# Reshaping a nanobody against a YolD-like protein

The starting design is a 122-residue nanobody whose three binding loops rest against a YolD-like protein from Bacillaceae.

Target sequence: MKLTKPKKVKKPSRPSRDEFELEELANTLTEALEDKAELRLTVWKREDPVRGKVVKMDGNTKLIHIENFTETIKVPFMDILFAQRF

Starting design: QVQLQESGGGLVQAGGSLRLSCTTSGFTFFNGHMSWFRQAPGEEREFVGAIFLLTDSTYYADSVKGRFTISRDNAKNTFYLQMNSLKTEDTAVYYCAAGLKVSRDESGAKYWGQGTQVTVSS

Folding the sequences together gives this model.
């Protein structure tokens, strides 16, 4: 029988999304920015949701700026798994 | 305020190449996409391609796919349309546009340049 190479140990990876899913996410964030709406964001590798208003979406850094009472949190767009209004 | 200016248009023979530039100012905000449209005489304006700034994904109309390439140079605030294997059917005024929504039609575009003429001769 032939020998098989050992499998490479996989690191946890961010869930993949297709182009349409990412476009829909981006448009949701843009609408929230324009409406000054609060969002609840599910963010990859964060235990708790990020809550606040979208105040900037930076196409150069790829960071979304979320403002709450105490701070501005900068989240990579690609790490946002789900966004919802509340 | 966002301002867009195209350059690089001109006369080129079929089969040739041309690179258009779109220099931006004030475009540092959010979702932002940069797109290229074109309009031939007597025709409706048509989508050519776009870059989605949050992912750097590019999209192209079928009529130009494989021949045209969009790229960006953030240090120069400039977006490019590299046009290869040009055909007489590519003759048009080319516009760059910027928008807040990702869209493959004019509905997502908010800011427009003045346009640059591309003429492809046989």
């Amino acid at each position: 029988m032939k020998l098989t190479k050992p499998k490479k140990v996989k690191k946890p990876s961010r869930p993949s999304r297709d182009e349409f899913e990412l476009e829909e996410l981006a448009n949701t964030l843009t609408e929230a920015l324009e409406d000054k709406a609060e969002l609840r964001l599910t963010v990859w590798k964060r235990e708790d949701p990020v809550r606040g208003k979208v105040v900037k979406m930076d196409g150069n850094t790829k960071l979304i700026h979320i403002e709450n009472f105490t701070e501005t949190i900068k989240v990579p767009f690609m790490d946002i798994l789900f966004a919802q209004r509340f | 305020q966002v301002q867009l200016q195209e350059s690089g248009g001109g006369l080129v023979q079929a089969g040739g190449s041309l690179r258009l530039s779109c220099t931006t100012s004030g475009f540092t905000f959010f979702n932002g996409h940069m797109s290229w449209f074109r309009q031939a005489p007597g025709e409706e304006r048509e989508f050519v391609g776009a870059i989605f700034l949050l992912t750097d994904s590019t999209y192209y109309a079928d009529s130009v796919k494989g021949r045209f390439t969009i790229s960006r140079d953030n240090a120069k605030n400039t977006f490019y349309l590299q046009m290869n294997s040009l055909k007489t059917e590519d003759t048009a005024v080319y516009y760059c546009a910027a928008g807040l929504k990702v869209s493959r039609d004019e509905s997502g575009a908010k800011y427009w340049g003045q346009g640059t003429q591309v003429t492809v001769s046989s």

Numbering runs sequentially along each chain, without an antibody scheme. The binder's CDR1 touches target M57, CDR2 spans target E23, K62 and F77, and CDR3 follows the target helix from E23 to E31. All structures are predicted, and the outcomes are computed from them rather than measured.

## Trial 1: N31F/L100K/K101R

Does N31F/L100K/K101R make the binder less sticky?

Result: No, it is predicted to be stickier, and becomes the current lead. Binder N31 touches only target M57, whereas phenylalanine also reaches target T30 and L33, plausibly burying a greasy patch. The other substitutions give up a backbone hydrogen bond to target T30 and a salt bridge to target E31.

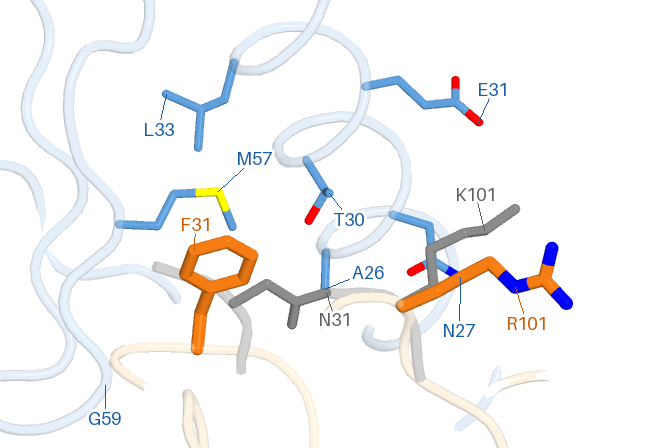
N31F and K101R near target N27, T30, L33 and M57, with old side chains gray, new ones orange and target residues blue. Dashes in these pictures mark polar contacts in a single prediction; only those that persist from model to model count as bonds in the text.

## Trial 2: F30N/V102L

What consequence does F30N/V102L have for binding?

Result: Predicted binding strengthens, and both substitutions carry forward. Binder N30 keeps the backbone bond to target G59 and adds hydrogen bonding to target D58 and G59. The longer L102 reaches target A26. Either substitution could supply the gain.

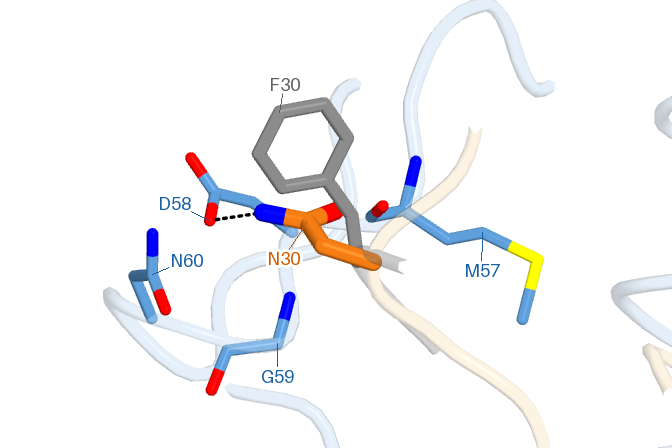
F30N beside target D58 and G59.

## Trial 3: D56G/K100G

Does D56G/K100G help or harm binding?

Result: It greatly harms predicted binding. The glycines erase the current lead's salt bridges from binder D56 to target K62 and binder K100 to target E34, and the binder shifts. Lost charge pairing and looser loops may both contribute.

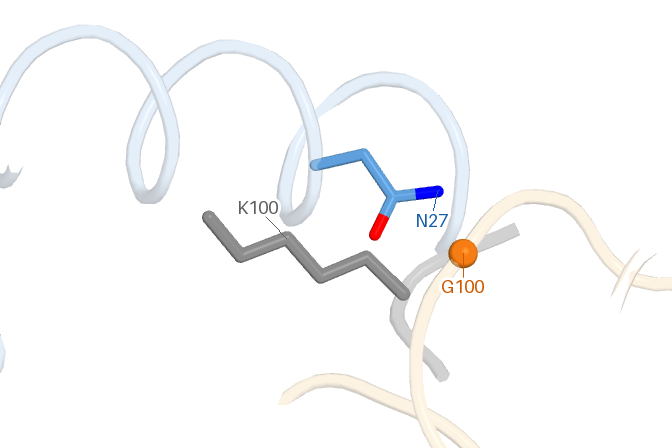
K100G near target N27, with the old binder laid onto the new pose.

## Trial 4: N30F/L53T

Would N30F/L53T make the complex more or less stable?

Result: Far less stable, as modelled. Binder F30 rests on target M57 but gives up the hydrogen bonds to target D58 and G59. Binder T53 keeps the backbone bond to target K62, so position 30 is the likelier cause.

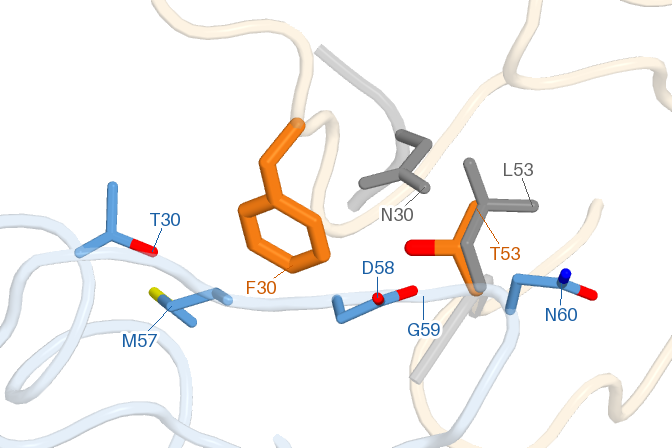
N30F/L53T near target M57, D58 and G59.

## Trial 5: F31Y/F52L

With F31Y/F52L, does the binder become less sticky?

Result: Yes, much less sticky in the prediction. Binder Y31 loses target T30, while L52 leaves target E23 and only grazes A26. Leucine may be too small to replace the ring.

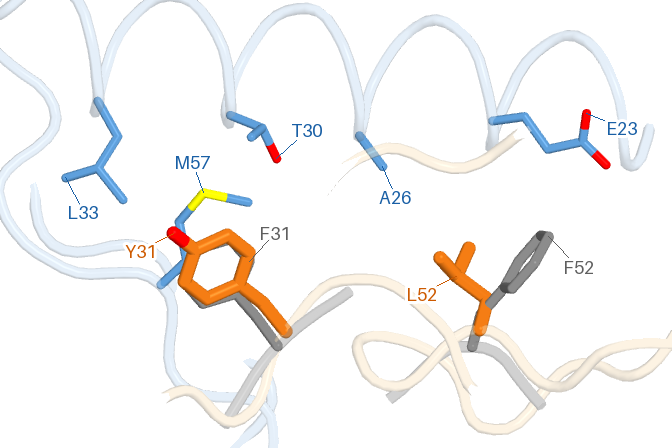
F31Y/F52L near target E23, A26, T30 and L33.

## Trial 6: F31K/L53I/L102G

What does F31K/L53I/L102G do to binding?

Result: Computed binding becomes far weaker. Binder K31 abandons the patch around target L33, and G102 has no side chain to lay against target E23 and A26. Binder I53 adds contact with target G59, apparently too little to compensate.

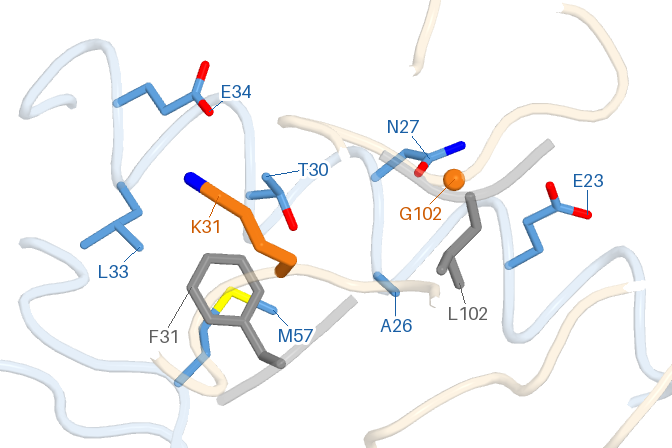
L102G and F31K near target E23, A26, L33 and E34.

## Trial 7: T55Y/L102T/R104L

Plainly, does T55Y/L102T/R104L help or harm?

Result: It harms predicted binding severely. Binder Y55 gains target L22 and M78, but T102 loses target A26, and L104 cannot keep arginine's salt bridges to target E19 and E23. Those losses probably outweigh the added packing.

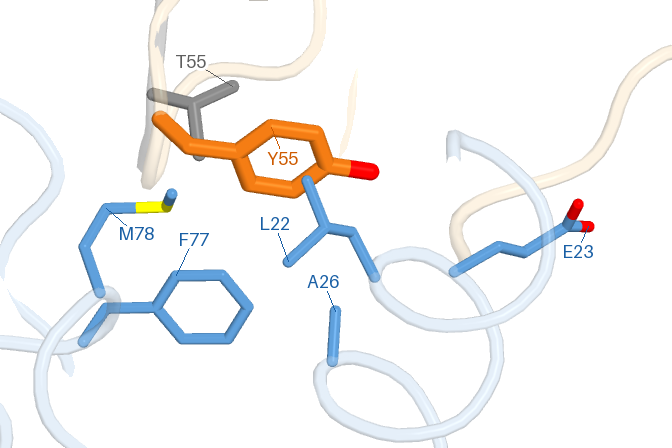
T55Y beside target L22, F77 and M78.

## Trial 8: L54I/T55L/L102F

If L54I/T55L/L102F went in, how stable would the complex be?

Result: Much less stable, by prediction. Binder I54 trades target I64 for K62, L55 adds target L22 and M78, and F102 loses target A26. All are hydrophobic, which suggests that shape matters beyond greasiness.

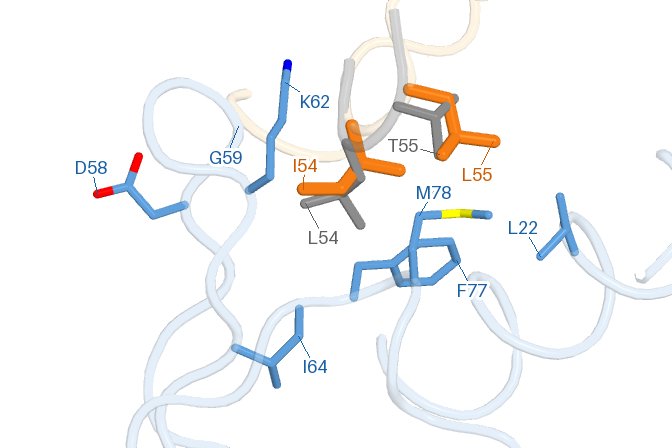
L54I and T55L near target I64, F77 and M78.

## Trial 9: D56P/Y59R/R104K

Is the D56P/Y59R/R104K variant less sticky?

Result: Yes, it is predicted to be far less sticky. Binder R59 pairs with target E23, but P56 and K104 lose the salt bridges at their positions, and the binder moves. Keeping a positive charge at 104 does not preserve arginine's contacts here.

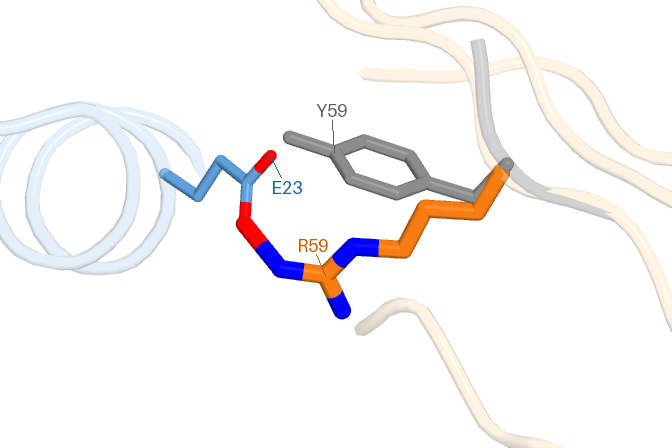
Y59R near target E23, with the old binder overlaid on the new pose.

## Trial 10: F52H

How does F52H affect binding?

Result: Modelled binding weakens sharply. Binder F52 lies against target E23, whereas histidine only brushes target A26. This lone substitution suggests that the site favors the larger, less polar ring.

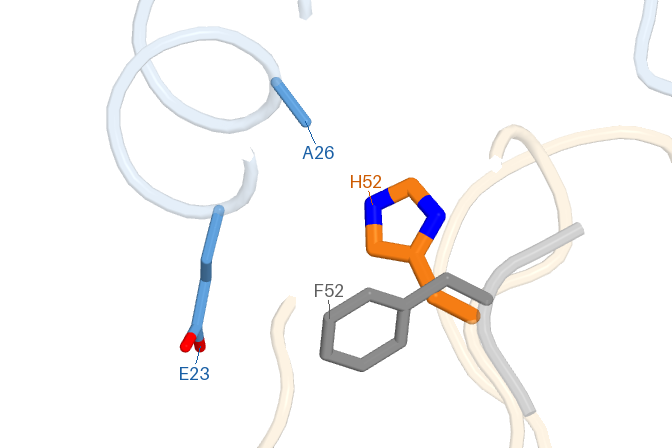
F52H beside target E23 and A26.

## Trial 11: N30S/F31N/L102F

Is N30S/F31N/L102F a help or a harm?

Result: A large harm to predicted binding. Binder S30 still bonds to the target backbone but loses target D58, N31 loses target T30 and L33, and F102 loses target A26. The cost may be shared among them.

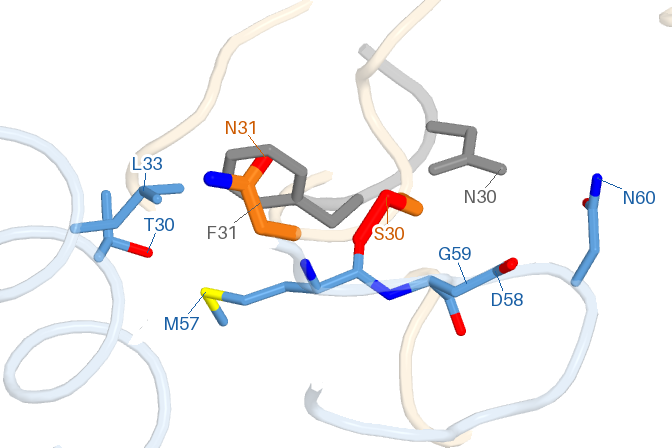
N30S and F31N near target T30, L33, M57 and D58.

## Trial 12: D56G/L102Y

Would D56G/L102Y leave the complex more or less stable?

Result: It is expected to be far less stable. Binder G56 cannot form the salt bridge to target K62. Binder Y102 keeps the backbone bond to target N27 but, like phenylalanine, misses target A26, hinting that rings fit poorly here.

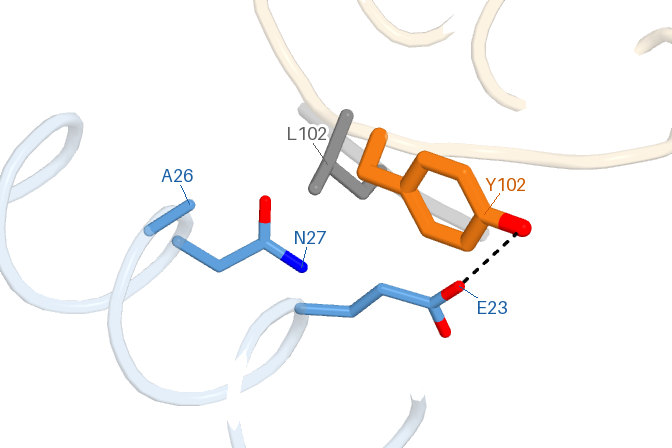
L102Y beside target E23, A26 and N27.

## Trial 13: F31H

Does the binder lose stickiness with F31H?

Result: Yes, a great deal in the prediction. Binder H31 retains target M57 but loses T30 and L33. A smaller, polar ring seems unable to cover this patch.

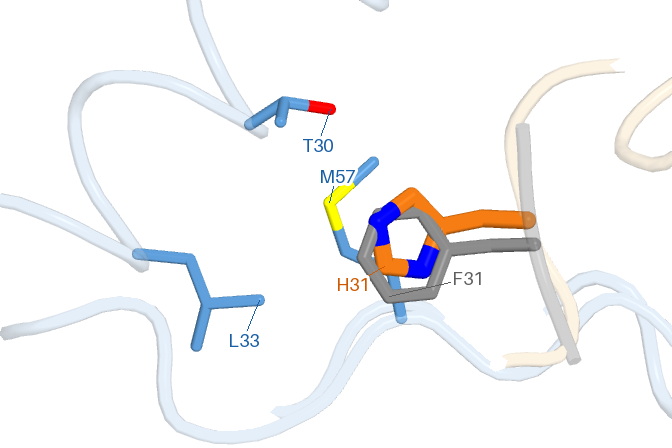
F31H beside target T30, L33 and M57.

## Trial 14: F31N

What consequence does F31N have?

Result: Predicted binding becomes much weaker. Binder N31 touches target M57 and hydrogen bonds to target T30, but no longer reaches L33. This reversal isolates the value of phenylalanine, whose nonpolar packing apparently outweighs the new bond.

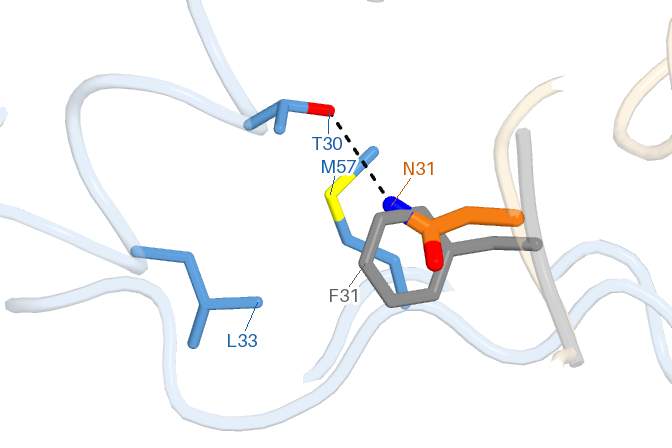
F31N beside target T30, L33 and M57.

## Trial 15: N30S/F52H/T55S

Does N30S/F52H/T55S help or hurt?

Result: It hurts computed binding badly. The smaller side chains only skim the target, giving up firm contact with its D58, G59, E23 and F77. Binder L102 also loses its backbone bond to target N27, suggesting wider loosening.

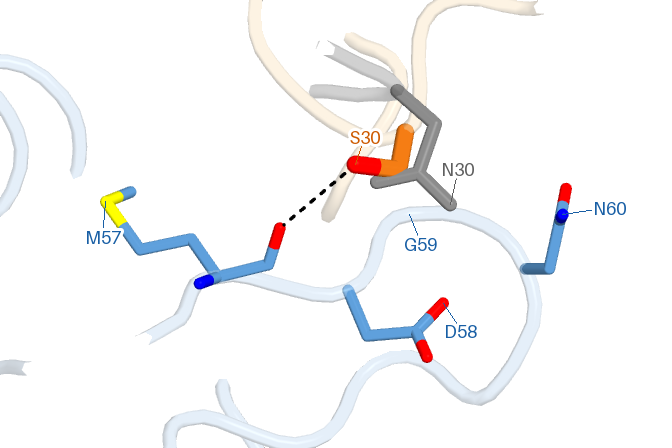
N30S near target M57, D58 and G59.

## Trial 16: F31Y/L54M

With F31Y/L54M, is the complex more or less stable?

Result: Far less stable, as computed. Binder Y31 keeps phenylalanine's partners and M54 adds target M57, D58 and K62, although binder F52 loses target E23. The contacts do not readily explain so large a drop.

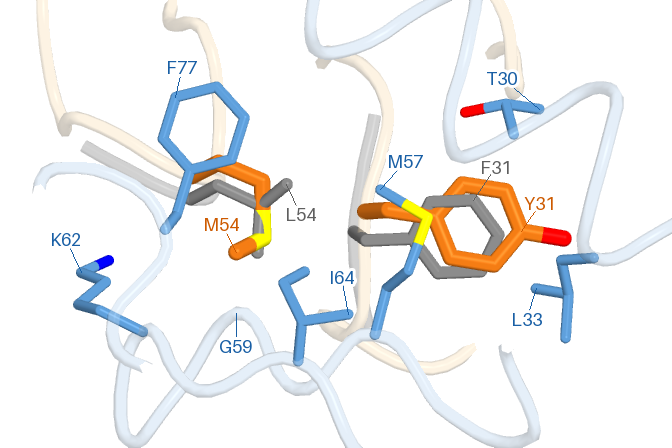
L54M and F31Y near target L33, M57, I64 and F77.

## Trial 17: Y59H

Does Y59H make the binder less sticky?

Result: No, it is predicted to be stickier, and becomes the current lead. Binder H59 keeps tyrosine's contact with target E19 and adds a hydrogen bond to it. The shorter ring may place a donor better for that carboxylate.

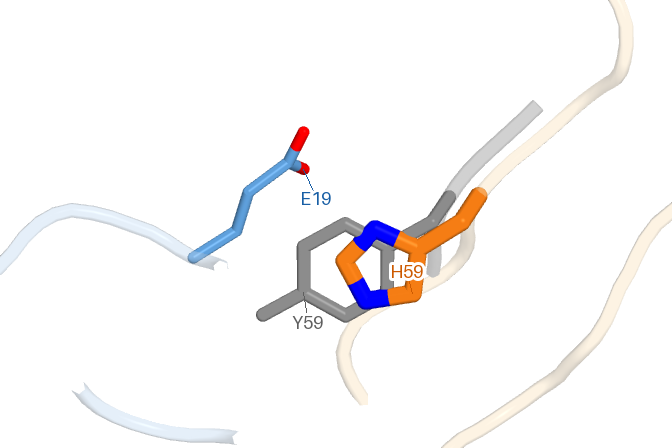
Y59H beside target E19.

## Trial 18: T55S

What does T55S do to binding?

Result: Predicted binding weakens greatly. Binder T55 rests against target F77, whereas serine merely grazes target M78. Threonine's extra methyl group probably supplies the packing against that ring.

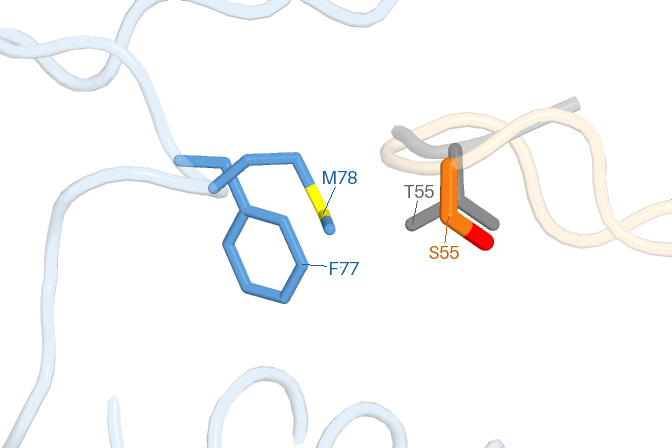
T55S near target F77 and M78.

## Trial 19: F52H

With binder H59 in place, does F52H help or harm?

Result: It again harms predicted binding greatly. Binder H52 loses target E23, while binder N30 loses bonds to target D58 and G59, and binder F31 leaves target L33. Phenylalanine at 52 may also help seat CDR1.

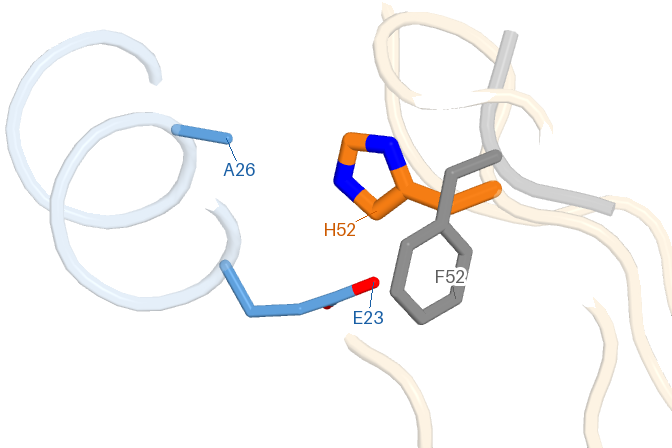
F52H near target E23 and A26.

## What this target wants

The best design comes from trial 17 and carries F30N/N31F/Y59H/L100K/K101R/V102L. Its predicted binding is far better than the start's, and its interface is modelled with confidence.

Final design: QVQLQESGGGLVQAGGSLRLSCTTSGFTFNFGHMSWFRQAPGEEREFVGAIFLLTDSTHYADSVKGRFTISRDNAKNTFYLQMNSLKTEDTAVYYCAAGKRLSRDESGAKYWGQGTQVTVSS

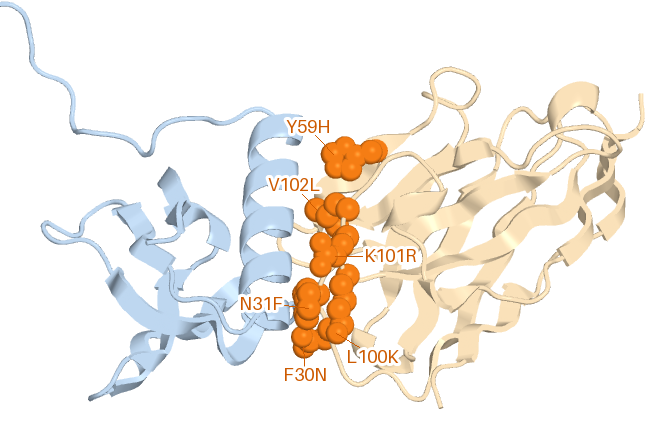
The whole final complex, with the target pale blue, the binder pale orange and side chains that differ from the start as orange spheres.

The predictions favor closely fitted packing supported by polar contacts. Single substitutions give the clearest evidence: phenylalanine at binder 31 over target T30, L33 and M57, phenylalanine at 52 against target E23, threonine at 55 against target F77, and histidine at 59 bonding to target E19.

Combined substitutions suggest, less firmly, asparagine at binder 30 for target D58 and G59, leucine at 54 for target I64 and F77, and leucine at 102 for target A26. They also favor complementary charges, with binder D56 facing target K62 and binder R104 facing target E19 and E23.

The predictions argue against smaller polar residues at binder 31 or 52 and against trimming 55 to serine. Variants that remove those salt bridges or put a ring at 102 also fare poorly, though always alongside other changes. Touching more of the target brings no predicted gain when these fitted contacts are sacrificed.